Scientist: One residue stands out on this site, a tryptophan lying among greasy and charged neighbours on the target's helices. The target is a tetratricopeptide repeat protein from Pseudomonas, perhaps only one domain of it, and the binder is an 86-residue minibinder.
The target's sequence: MACYPVDADIAAYNDLGFYFAEGGEQHLWAMQIYEKLLDLAPGRIPLQLNVADSLWALGQHDDAKSHYAIYRDAMLTKAPANRIPDRVQLRLK
The binder we start from: MDGDEFESLSKKDKKEVRMKRRQMIQLFRVAEDFLKEENIKLSKSELLDVMSKLNFKEINALTEEDFKEQYPDDAVKEFLREVLSQ

Predicted structure:
Amino acid sequence: MACYPVDADIAAYNDLGFYFAEGGEQHLWAMQIYEKLLDLAPGRIPLQLNVADSLWALGQHDDAKSHYAIYRDAMLTKAPANRIPDRVQLRLK
Amino acid sequence: MDGDEFESLSKKDKKEVRMKRRQMIQLFRVAEDFLKEENIKLSKSELLDVMSKLNFKEINALTEEDFKEQYPDDAVKEFLREVLSQ
Repeated sequence: MACYPVDADIAAYNDLGFYFAEGGEQHLWAMQIYEKLLDLAPGRIPLQLNVADSLWALGQHDDAKSHYAIYRDAMLTKAPANRIPDRVQLRLK
Repeated sequence: MDGDEFESLSKKDKKEVRMKRRQMIQLFRVAEDFLKEENIKLSKSELLDVMSKLNFKEINALTEEDFKEQYPDDAVKEFLREVLSQ
């Protein structure tokens, strides 16, 4: 059997990754979860921000910028565009 | 959920998210303790695959009281012993 069912509950797994990143500062654990989710649902906007934030915290700034750019571009197609957190624009410089 | 959404939550909702966070992190800490006690080497990806046999959506829906009743340390370790003995 393939790995149970990350694909069945993408939102719950995103939240698990966020729990490790935000509360435990366990960004390596978070990235293990996010990498599986990026394969399954790369268009999920909250995932891109979470991935970028964890990569940034790990010091992988160039990789983080790629994901911040994906997040920013996705958010700019939504109205209103003013919902982009300041850190996204700052870190993309 | 992302960090921007979390920061926008009410004080009450943040408290609930923090409680669920503690519960999920506790599950993985107990699992890591079990692996150490049994001298079992798993990568993080392998442990995540094993732990994914639990229903995380159902666990996230539990009250704190129900979580403590259904997932005490011994129950988590027994789950791992069963799954890893196969």
What faces that tryptophan at the outset?

Colleague: It is Trp29 of the target, and the binder's Lys44, Leu47 and Phe28 all rest against it. Nearby, the binder's Arg21 lies along Tyr19 and Gly23, and its Phe6 sits on Phe18. Both the structures and the outcomes here are computed: each result is a modelled shift in binding, and nobody has measured one.

Scientist: Start with M1L in the N-terminal loop, R21Q on helix 2 and F56Y on helix 4, made together. Is binding tighter or looser?

Colleague: Neither, really; the variant is predicted to bind about as well as the starting design, which stays the incumbent. Leu1 keeps the backbone hydrogen bonds to the target's Asn14, Asp15 and Asn50 and still covers Phe18. Gln21 still meets Tyr19 and Gly23, and Tyr56 still meets Tyr13 and Leu16. The likely reason is that each new side chain can fill in for the old one, though a small gain and a small loss could also be cancelling.

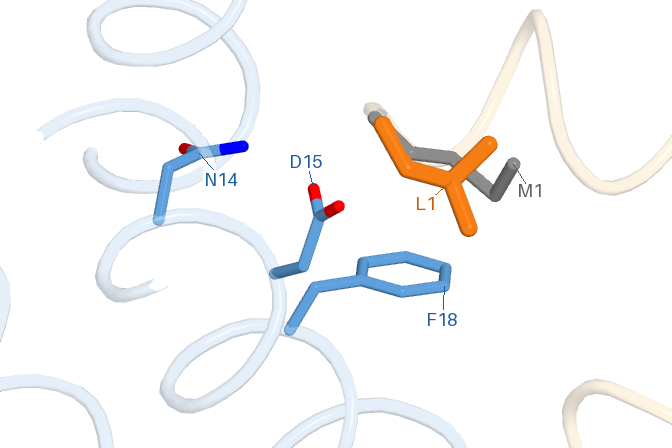
Close-up of M1L, with the old side chain in gray, the new one in orange and the target's Asn14, Asp15 and Phe18 in blue. These views use one predicted model apiece and draw its polar contacts as dashes; the text counts only contacts that most of the models share.

Scientist: Next, D2F in the loop, M24Y on helix 2 and N60M on helix 4. Would these mutations leave the binder binding any differently from the incumbent?

Colleague: Yes, more weakly, by prediction, so none is kept. In the incumbent, Asp2 rests on the target's Pro46 and Leu49, Met24 on Leu16 and Tyr19, and Asn60 only grazes Ala12 and Tyr19. The model can't place any of the three new side chains reliably, so the contacts don't explain the loss or say which mutation causes it.

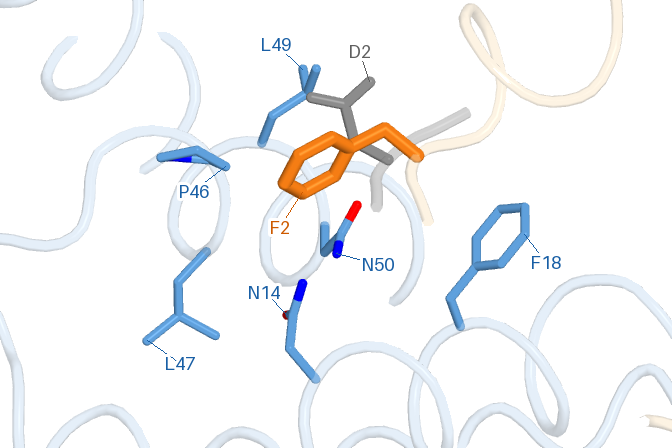
Close-up of D2F, with the target's Asn14, Phe18, Pro46, Leu47, Leu49 and Asn50.

Scientist: Now F6I on helix 1, L54F in a loop and N60F on helix 4. Tell me whether this variant gains or loses affinity.

Colleague: It loses affinity, and by a large margin in the predictions; the incumbent stands. Phe6 starts out against the target's Phe18, while Leu54 has only a slight touch on Tyr4 and Asn60 on Ala12 and Tyr19. The new side chains have no dependable placement. Losing the aromatic ring at 6 may hurt, since that is the one substantial contact of the three, but nothing here isolates it.

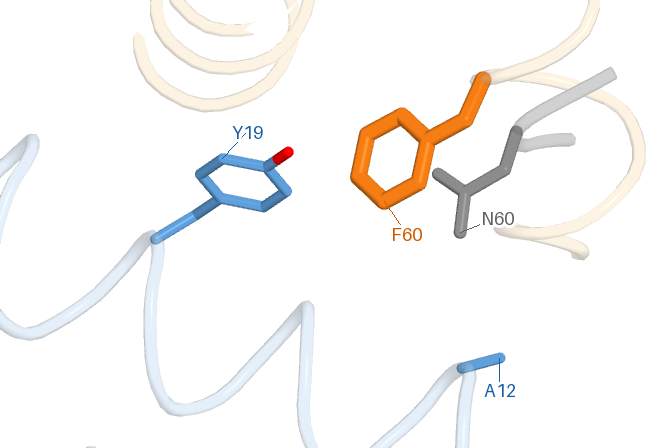
Close-up of N60F, with the target's Ala12 and Tyr19.

Scientist: Take D4A on helix 1 with K53Y on helix 3. Is that variant worth pursuing for binding?

Colleague: Yes, it is predicted to bind better, and both mutations carry forward in a new incumbent. Ala4 still sits on the target's Pro85, and Tyr53 still only brushes Tyr4, so the direct contacts hardly move. The changes are around them: Gly3's backbone now hydrogen-bonds to Asn50, Glu7 forms a salt bridge with Arg87, and Arg21 forms one with Glu22. Perhaps a small, uncharged residue simply suits the spot beside a proline better than Asp does, but the two mutations share the credit.

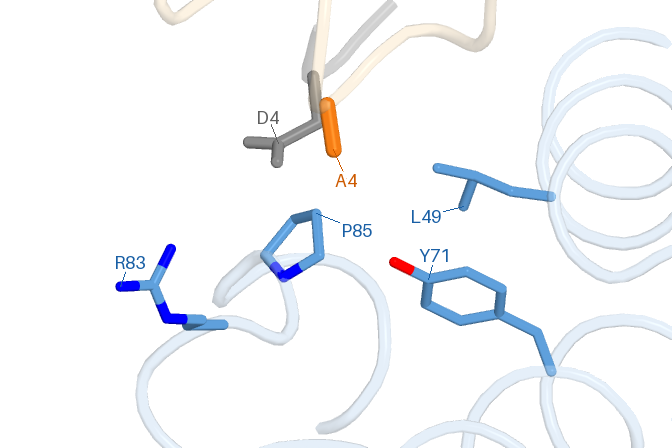
Close-up of D4A, with the target's Leu49, Tyr71, Arg83 and Pro85.

Scientist: On that background, does R21M on helix 2, with K44Y on helix 3 and Q70N on helix 5, do anything to binding at all?

Colleague: Yes, it strengthens it, with a large predicted gain, and all three mutations are kept. Arg21 had Tyr19, Gly23 and a salt bridge to the target's Glu22; Met21 gives up the charge pairing but lies across Phe18, Tyr19, Glu22 and Gly23. Lys44 touched only Trp29, whereas Tyr44 covers Trp29 and Gln32. Residue 70 has no steady contact before or after. The probable reason is that greasy and aromatic side chains suit these surfaces better than charged ones, though the variant can't divide the gain between 21 and 44.

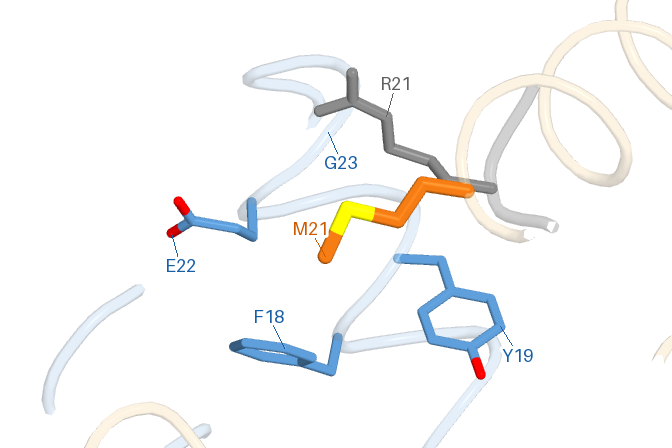
Close-up of R21M, with the target's Phe18, Tyr19, Glu22 and Gly23.

Scientist: Briefly: R18Y, also on helix 2, and binding?

Colleague: The predictions say it impairs it, so Arg18 stays. Arg18 makes a salt bridge with the target's Glu22, and Tyr18 merely skims that residue. This mutation is alone, so the loss belongs to it, and the missing positive charge opposite a glutamate is the likely cause.

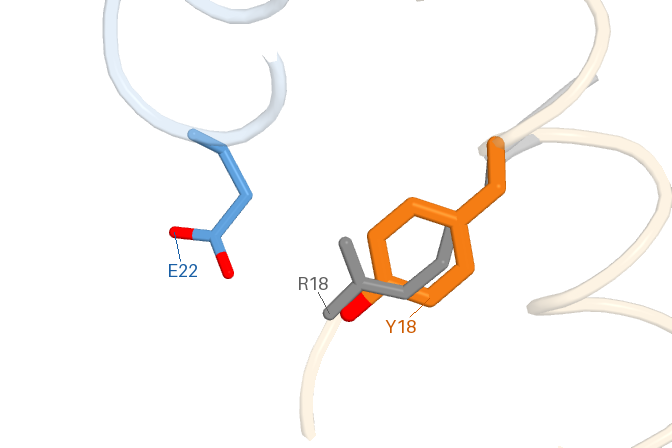
Close-up of R18Y, with the target's Glu22.

Scientist: Back to the tryptophan. With Y44F, is binding tighter or looser?

Colleague: Tighter, according to the model, and Phe44 joins the incumbent. Tyr44 lies on the target's Trp29 and Gln32; Phe44 keeps both and adds Phe20. The two side chains differ only by a hydroxyl, so a plausible reading is that this largely aromatic spot prefers the ring without its polar group. Elsewhere, Lys57 picks up a salt bridge with Asp9.

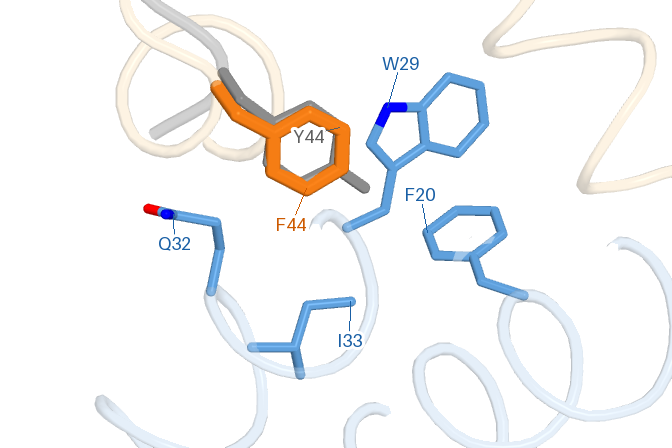
Close-up of Y44F, with the target's Phe20, Trp29, Gln32 and Ile33.

Scientist: Would D2N in the loop, combined with F44N on helix 3, leave the binder binding the target any differently from the incumbent?

Colleague: Yes, more weakly, in the predictions, and neither is adopted. Asn2 does well on paper: it stays on Pro46 and Leu49, and its side chain adds a hydrogen bond to the backbone of Pro46. Asn44, though, keeps only Gln32 and loses both Phe20 and Trp29. Swapping an aromatic ring for a small polar group there is the likelier culprit, but the two mutations aren't separated.

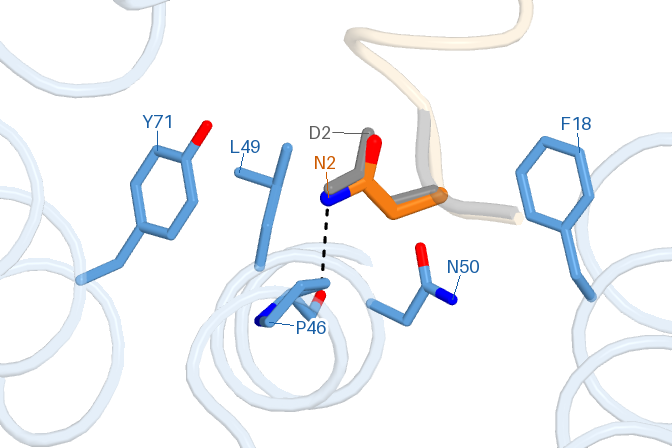
Close-up of D2N, with the target's Phe18, Pro46, Leu49, Asn50 and Tyr71.

Scientist: Tell me whether G3T on helix 1, L48N on helix 3 and K57A on helix 4, together, gain or lose affinity for the target.

Colleague: They lose it, heavily, by prediction, so the incumbent is unchanged. Thr3 actually gains contacts: it keeps the backbone hydrogen bond to Asn50, touches Phe18, and hydrogen-bonds to the target's Asp53 and Arg87. Leu48 had been seated on Tyr13, Ile33 and Lys36, and Asn48 has only weak contact there. Ala57 drops Lys57's contact with Tyr4 and its salt bridge with Asp9. Putting a polar side chain in Leu48's greasy spot may matter most, but that remains a guess with three mutations at once.

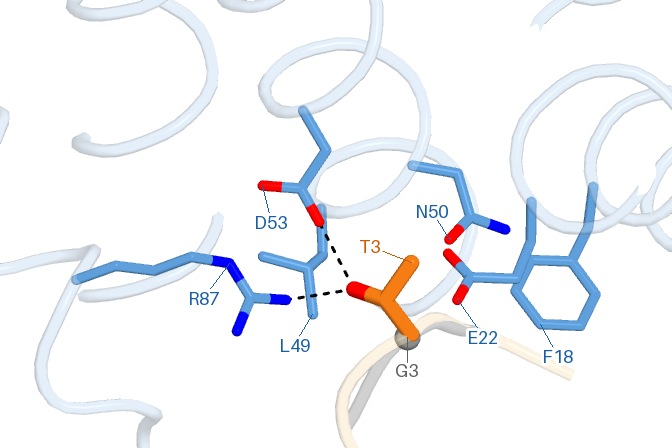
Close-up of G3T, with the target's Phe18, Glu22, Leu49, Asn50, Asp53 and Arg87.

Scientist: Is the F28W variant, on helix 2, worth pursuing for binding?

Colleague: Not for binding; it's predicted to be unchanged, and Phe28 stays. Trp28 keeps the target's Phe20 and Trp29 and reaches Leu16 as well. One large aromatic replaces another, which probably explains the small effect. Lys57's salt bridge with Asp9 disappears in this model, with no visible cost overall.

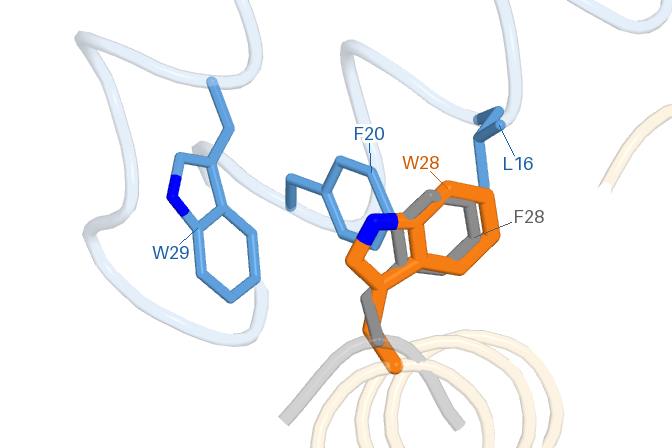
Close-up of F28W, with the target's Leu16, Phe20 and Trp29.

Scientist: And does Y53K, on helix 3, do anything to binding at all?

Colleague: Not really; the model calls it neutral, and the incumbent keeps Tyr53. Tyr53 leans on Met1 and Ala2 at the target's N-terminus, and Lys53 has no steady contact. Apparently those contacts add little, perhaps because they lie at the edge of the interface.

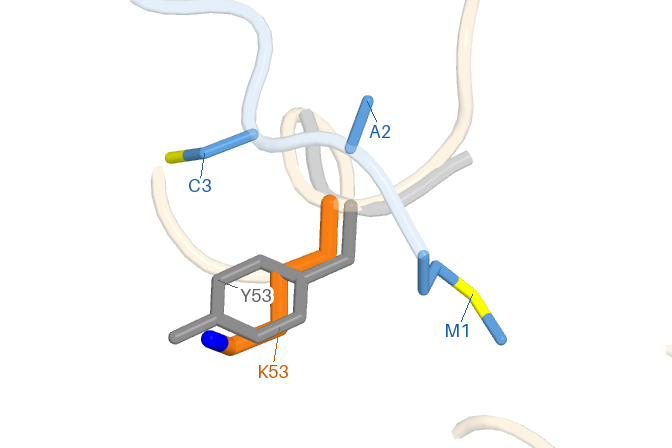
Close-up of Y53K, with the target's Met1, Ala2 and Cys3.

Scientist: Briefly: M21Q and binding?

Colleague: Impairs it, and the predicted loss is large, so Met21 stays. Gln21 gains hydrogen bonds from its side chain to the backbone of Tyr19 and Glu22, and still touches Tyr19 and Gly23, but it no longer reaches Phe18. The mutation is alone, so it shows how much Met21 matters. The likely reason is that a polar amide can't replace Met's greasy cover, even with new hydrogen bonds.

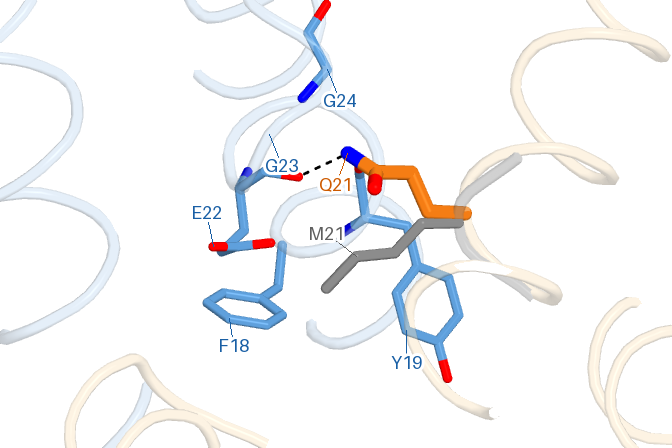
Close-up of M21Q, with the target's Phe18, Tyr19, Glu22, Gly23 and Gly24.

Scientist: Then I25P on helix 2, with F44Y and Y53R on helix 3. Tighter or looser?

Colleague: Looser, and far so, in the predictions; nothing is carried over. Pro25 holds on to Phe20, trades Gly23 for Tyr19, and looks acceptable by contacts alone. Tyr44 hydrogen-bonds to the backbone of Trp29 and touches Gln32 and Ile33 but loses Phe20, and Arg53 has no steady contact. My main suspect is the proline, which tends to disrupt a helix, though the variant doesn't prove it.

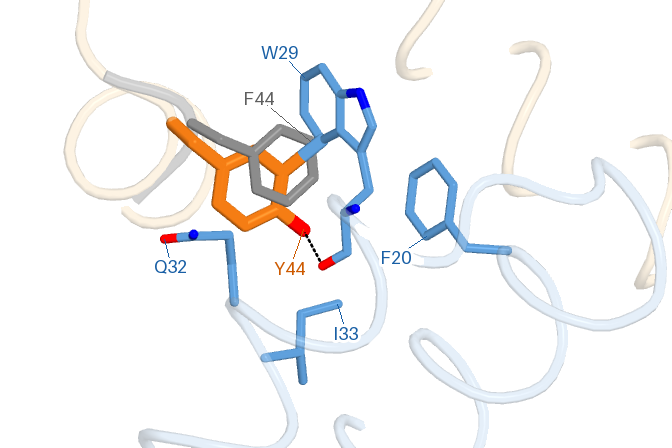
Close-up of F44Y, with the target's Phe20, Trp29, Gln32 and Ile33.

Scientist: Would E7G, on helix 1, leave the binder binding any differently from the incumbent?

Colleague: Yes, more weakly, as modelled, so Glu7 stays. Glu7 makes a salt bridge with the target's Arg87, and Gly7, with no side chain, has no steady contact at all. Losing that charge pair probably accounts for the drop.

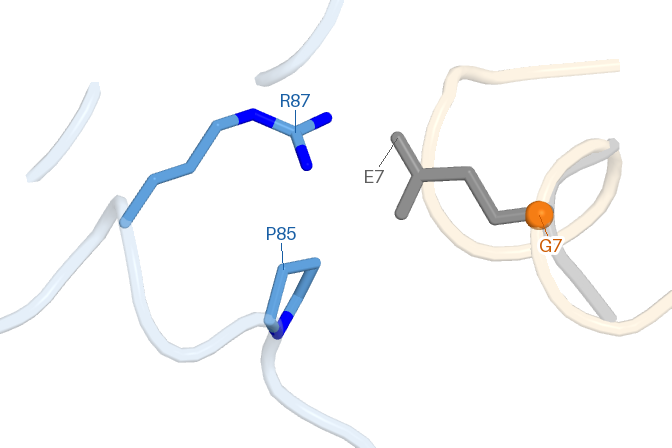
Close-up of E7G, with the target's Pro85 and Arg87.

Scientist: Tell me whether Y53R, by itself this time, gains or loses affinity.

Colleague: Neither; affinity is predicted to be unchanged, and Tyr53 remains. Arg53, like Lys53, lets go of Met1 and Ala2 without a steady replacement. The match between the two suggests that this position is tolerant.

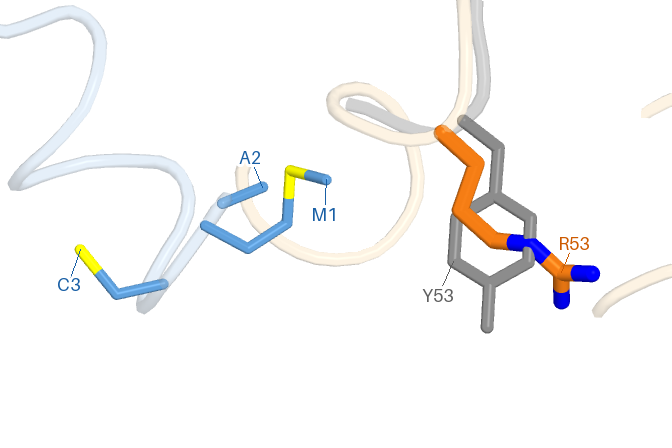
Close-up of Y53R, with the target's Met1, Ala2 and Cys3.

Scientist: Is R29N on helix 2, paired with L48I on helix 3, worth pursuing for binding?

Colleague: Not for binding; the computed result is essentially level, and the incumbent holds. Residue 29 makes only slight contact with Trp29 either way. Ile48 stays on the target's Tyr13 and Ile33 and swaps Lys36 for Gln32. One greasy side chain stands in for another of the same size, which likely explains the tie.

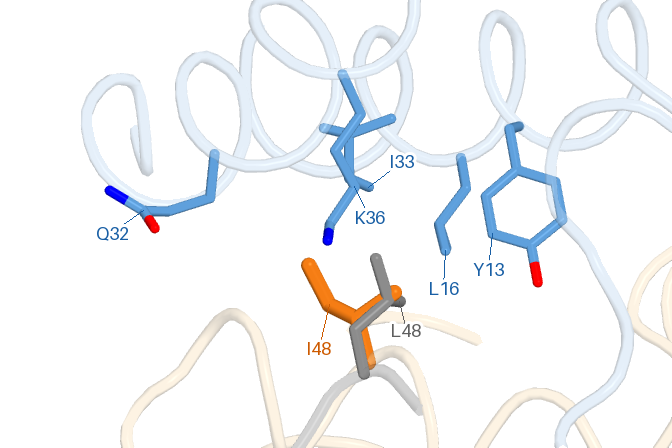
Close-up of L48I, with the target's Tyr13, Leu16, Gln32, Ile33 and Lys36.

Scientist: Does M24V with E32R, both on helix 2, do anything to binding?

Colleague: Yes, it weakens it, by prediction, and neither is kept. Val24 holds Leu16 and even adds Tyr19, and Arg32 still lies on Trp29 as Glu32 does. Lys57's salt bridge with Asp9 is lost, but that also happens in variants that come out level. The contacts don't account for this one.

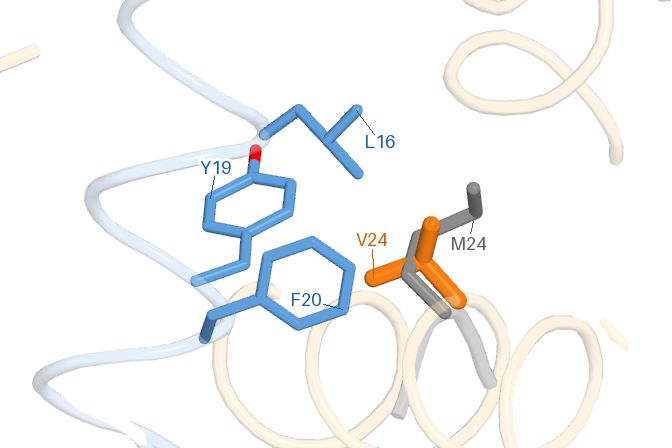
Close-up of M24V, with the target's Leu16, Tyr19 and Phe20.

Scientist: Briefly: E32W on helix 2 plus F44L on helix 3, and binding?

Colleague: Impairs it, in the model's view, so Glu32 and Phe44 stay. Trp32 keeps the contact with the target's Trp29. Leu44 keeps Trp29 and Gln32 but loses Phe20. Losing the aromatic ring at 44 is a reasonable suspect, with the caveat that Trp32 arrives at the same time.

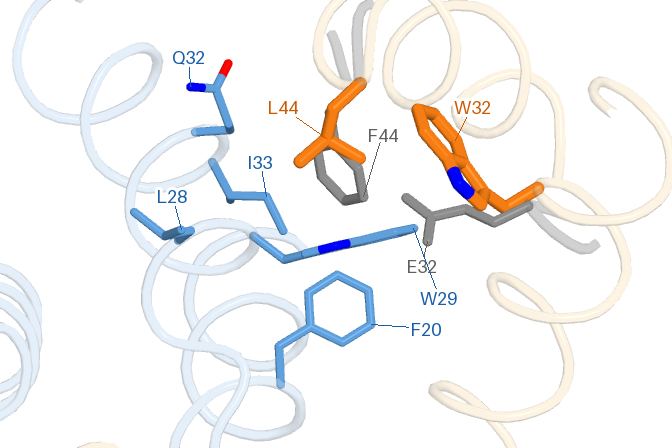
Close-up of F44L and E32W, with the target's Phe20, Leu28, Trp29, Gln32 and Ile33.

Scientist: So which design comes out best overall?

Colleague: The incumbent that has stood since Y44F. Relative to the start it carries D4A, R21M, K44F, K53Y and Q70N, and it is predicted to bind far better.
Its sequence: MDGAEFESLSKKDKKEVRMKMRQMIQLFRVAEDFLKEENIKLSFSELLDVMSYLNFKEINALTEEDFKENYPDDAVKEFLREVLSQ

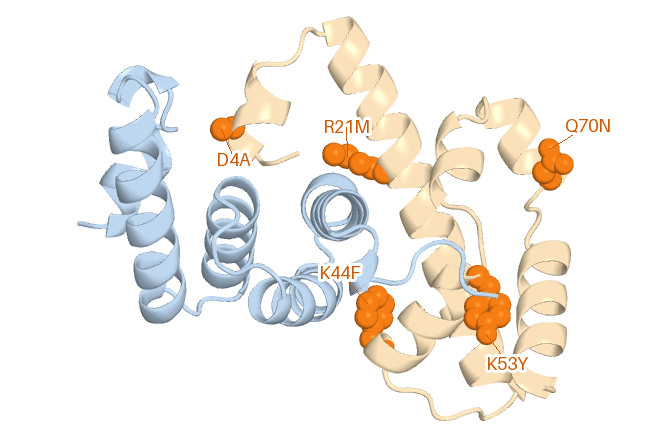
The whole final complex, target in pale blue and binder in pale orange, with the side chains that differ from the start as orange spheres.

Scientist: What does this target want from a binder, then?

Colleague: The predictions favor greasy cover over the helices, with a few well-placed charges around it. At 44, facing Trp29, Phe20 and Gln32, they favor a plain aromatic: Phe beats Tyr in a clean comparison, while Asn and Leu fare worse in mixed company. At 21, over Phe18, Tyr19 and Gly23, they favor Met, and Gln alone is costly.

Scientist: And the charges?

Colleague: Keep Arg18 opposite the target's Glu22 and Glu7 opposite Arg87; each loses out when replaced alone, by Tyr and Gly respectively. Lys57's salt bridge with Asp9 looks less critical, since it vanishes in some variants that hold level.

Scientist: Where is there room to move, and what should be avoided?

Colleague: Position 28 accepts Phe or Trp, 48 seems to accept Leu or Ile, and 53 tolerates Tyr, Lys or Arg. Small Ala at 4 looks suitable beside Pro85, though it came in with K53Y. Avoid trading greasy contacts for polar ones at 21 and 44, and probably at 48. Be wary of proline within helix 2 and of losing Phe6, both suspected only from combined variants. And don't judge by added hydrogen bonds alone: Gln21 gains two and is still predicted to bind much worse.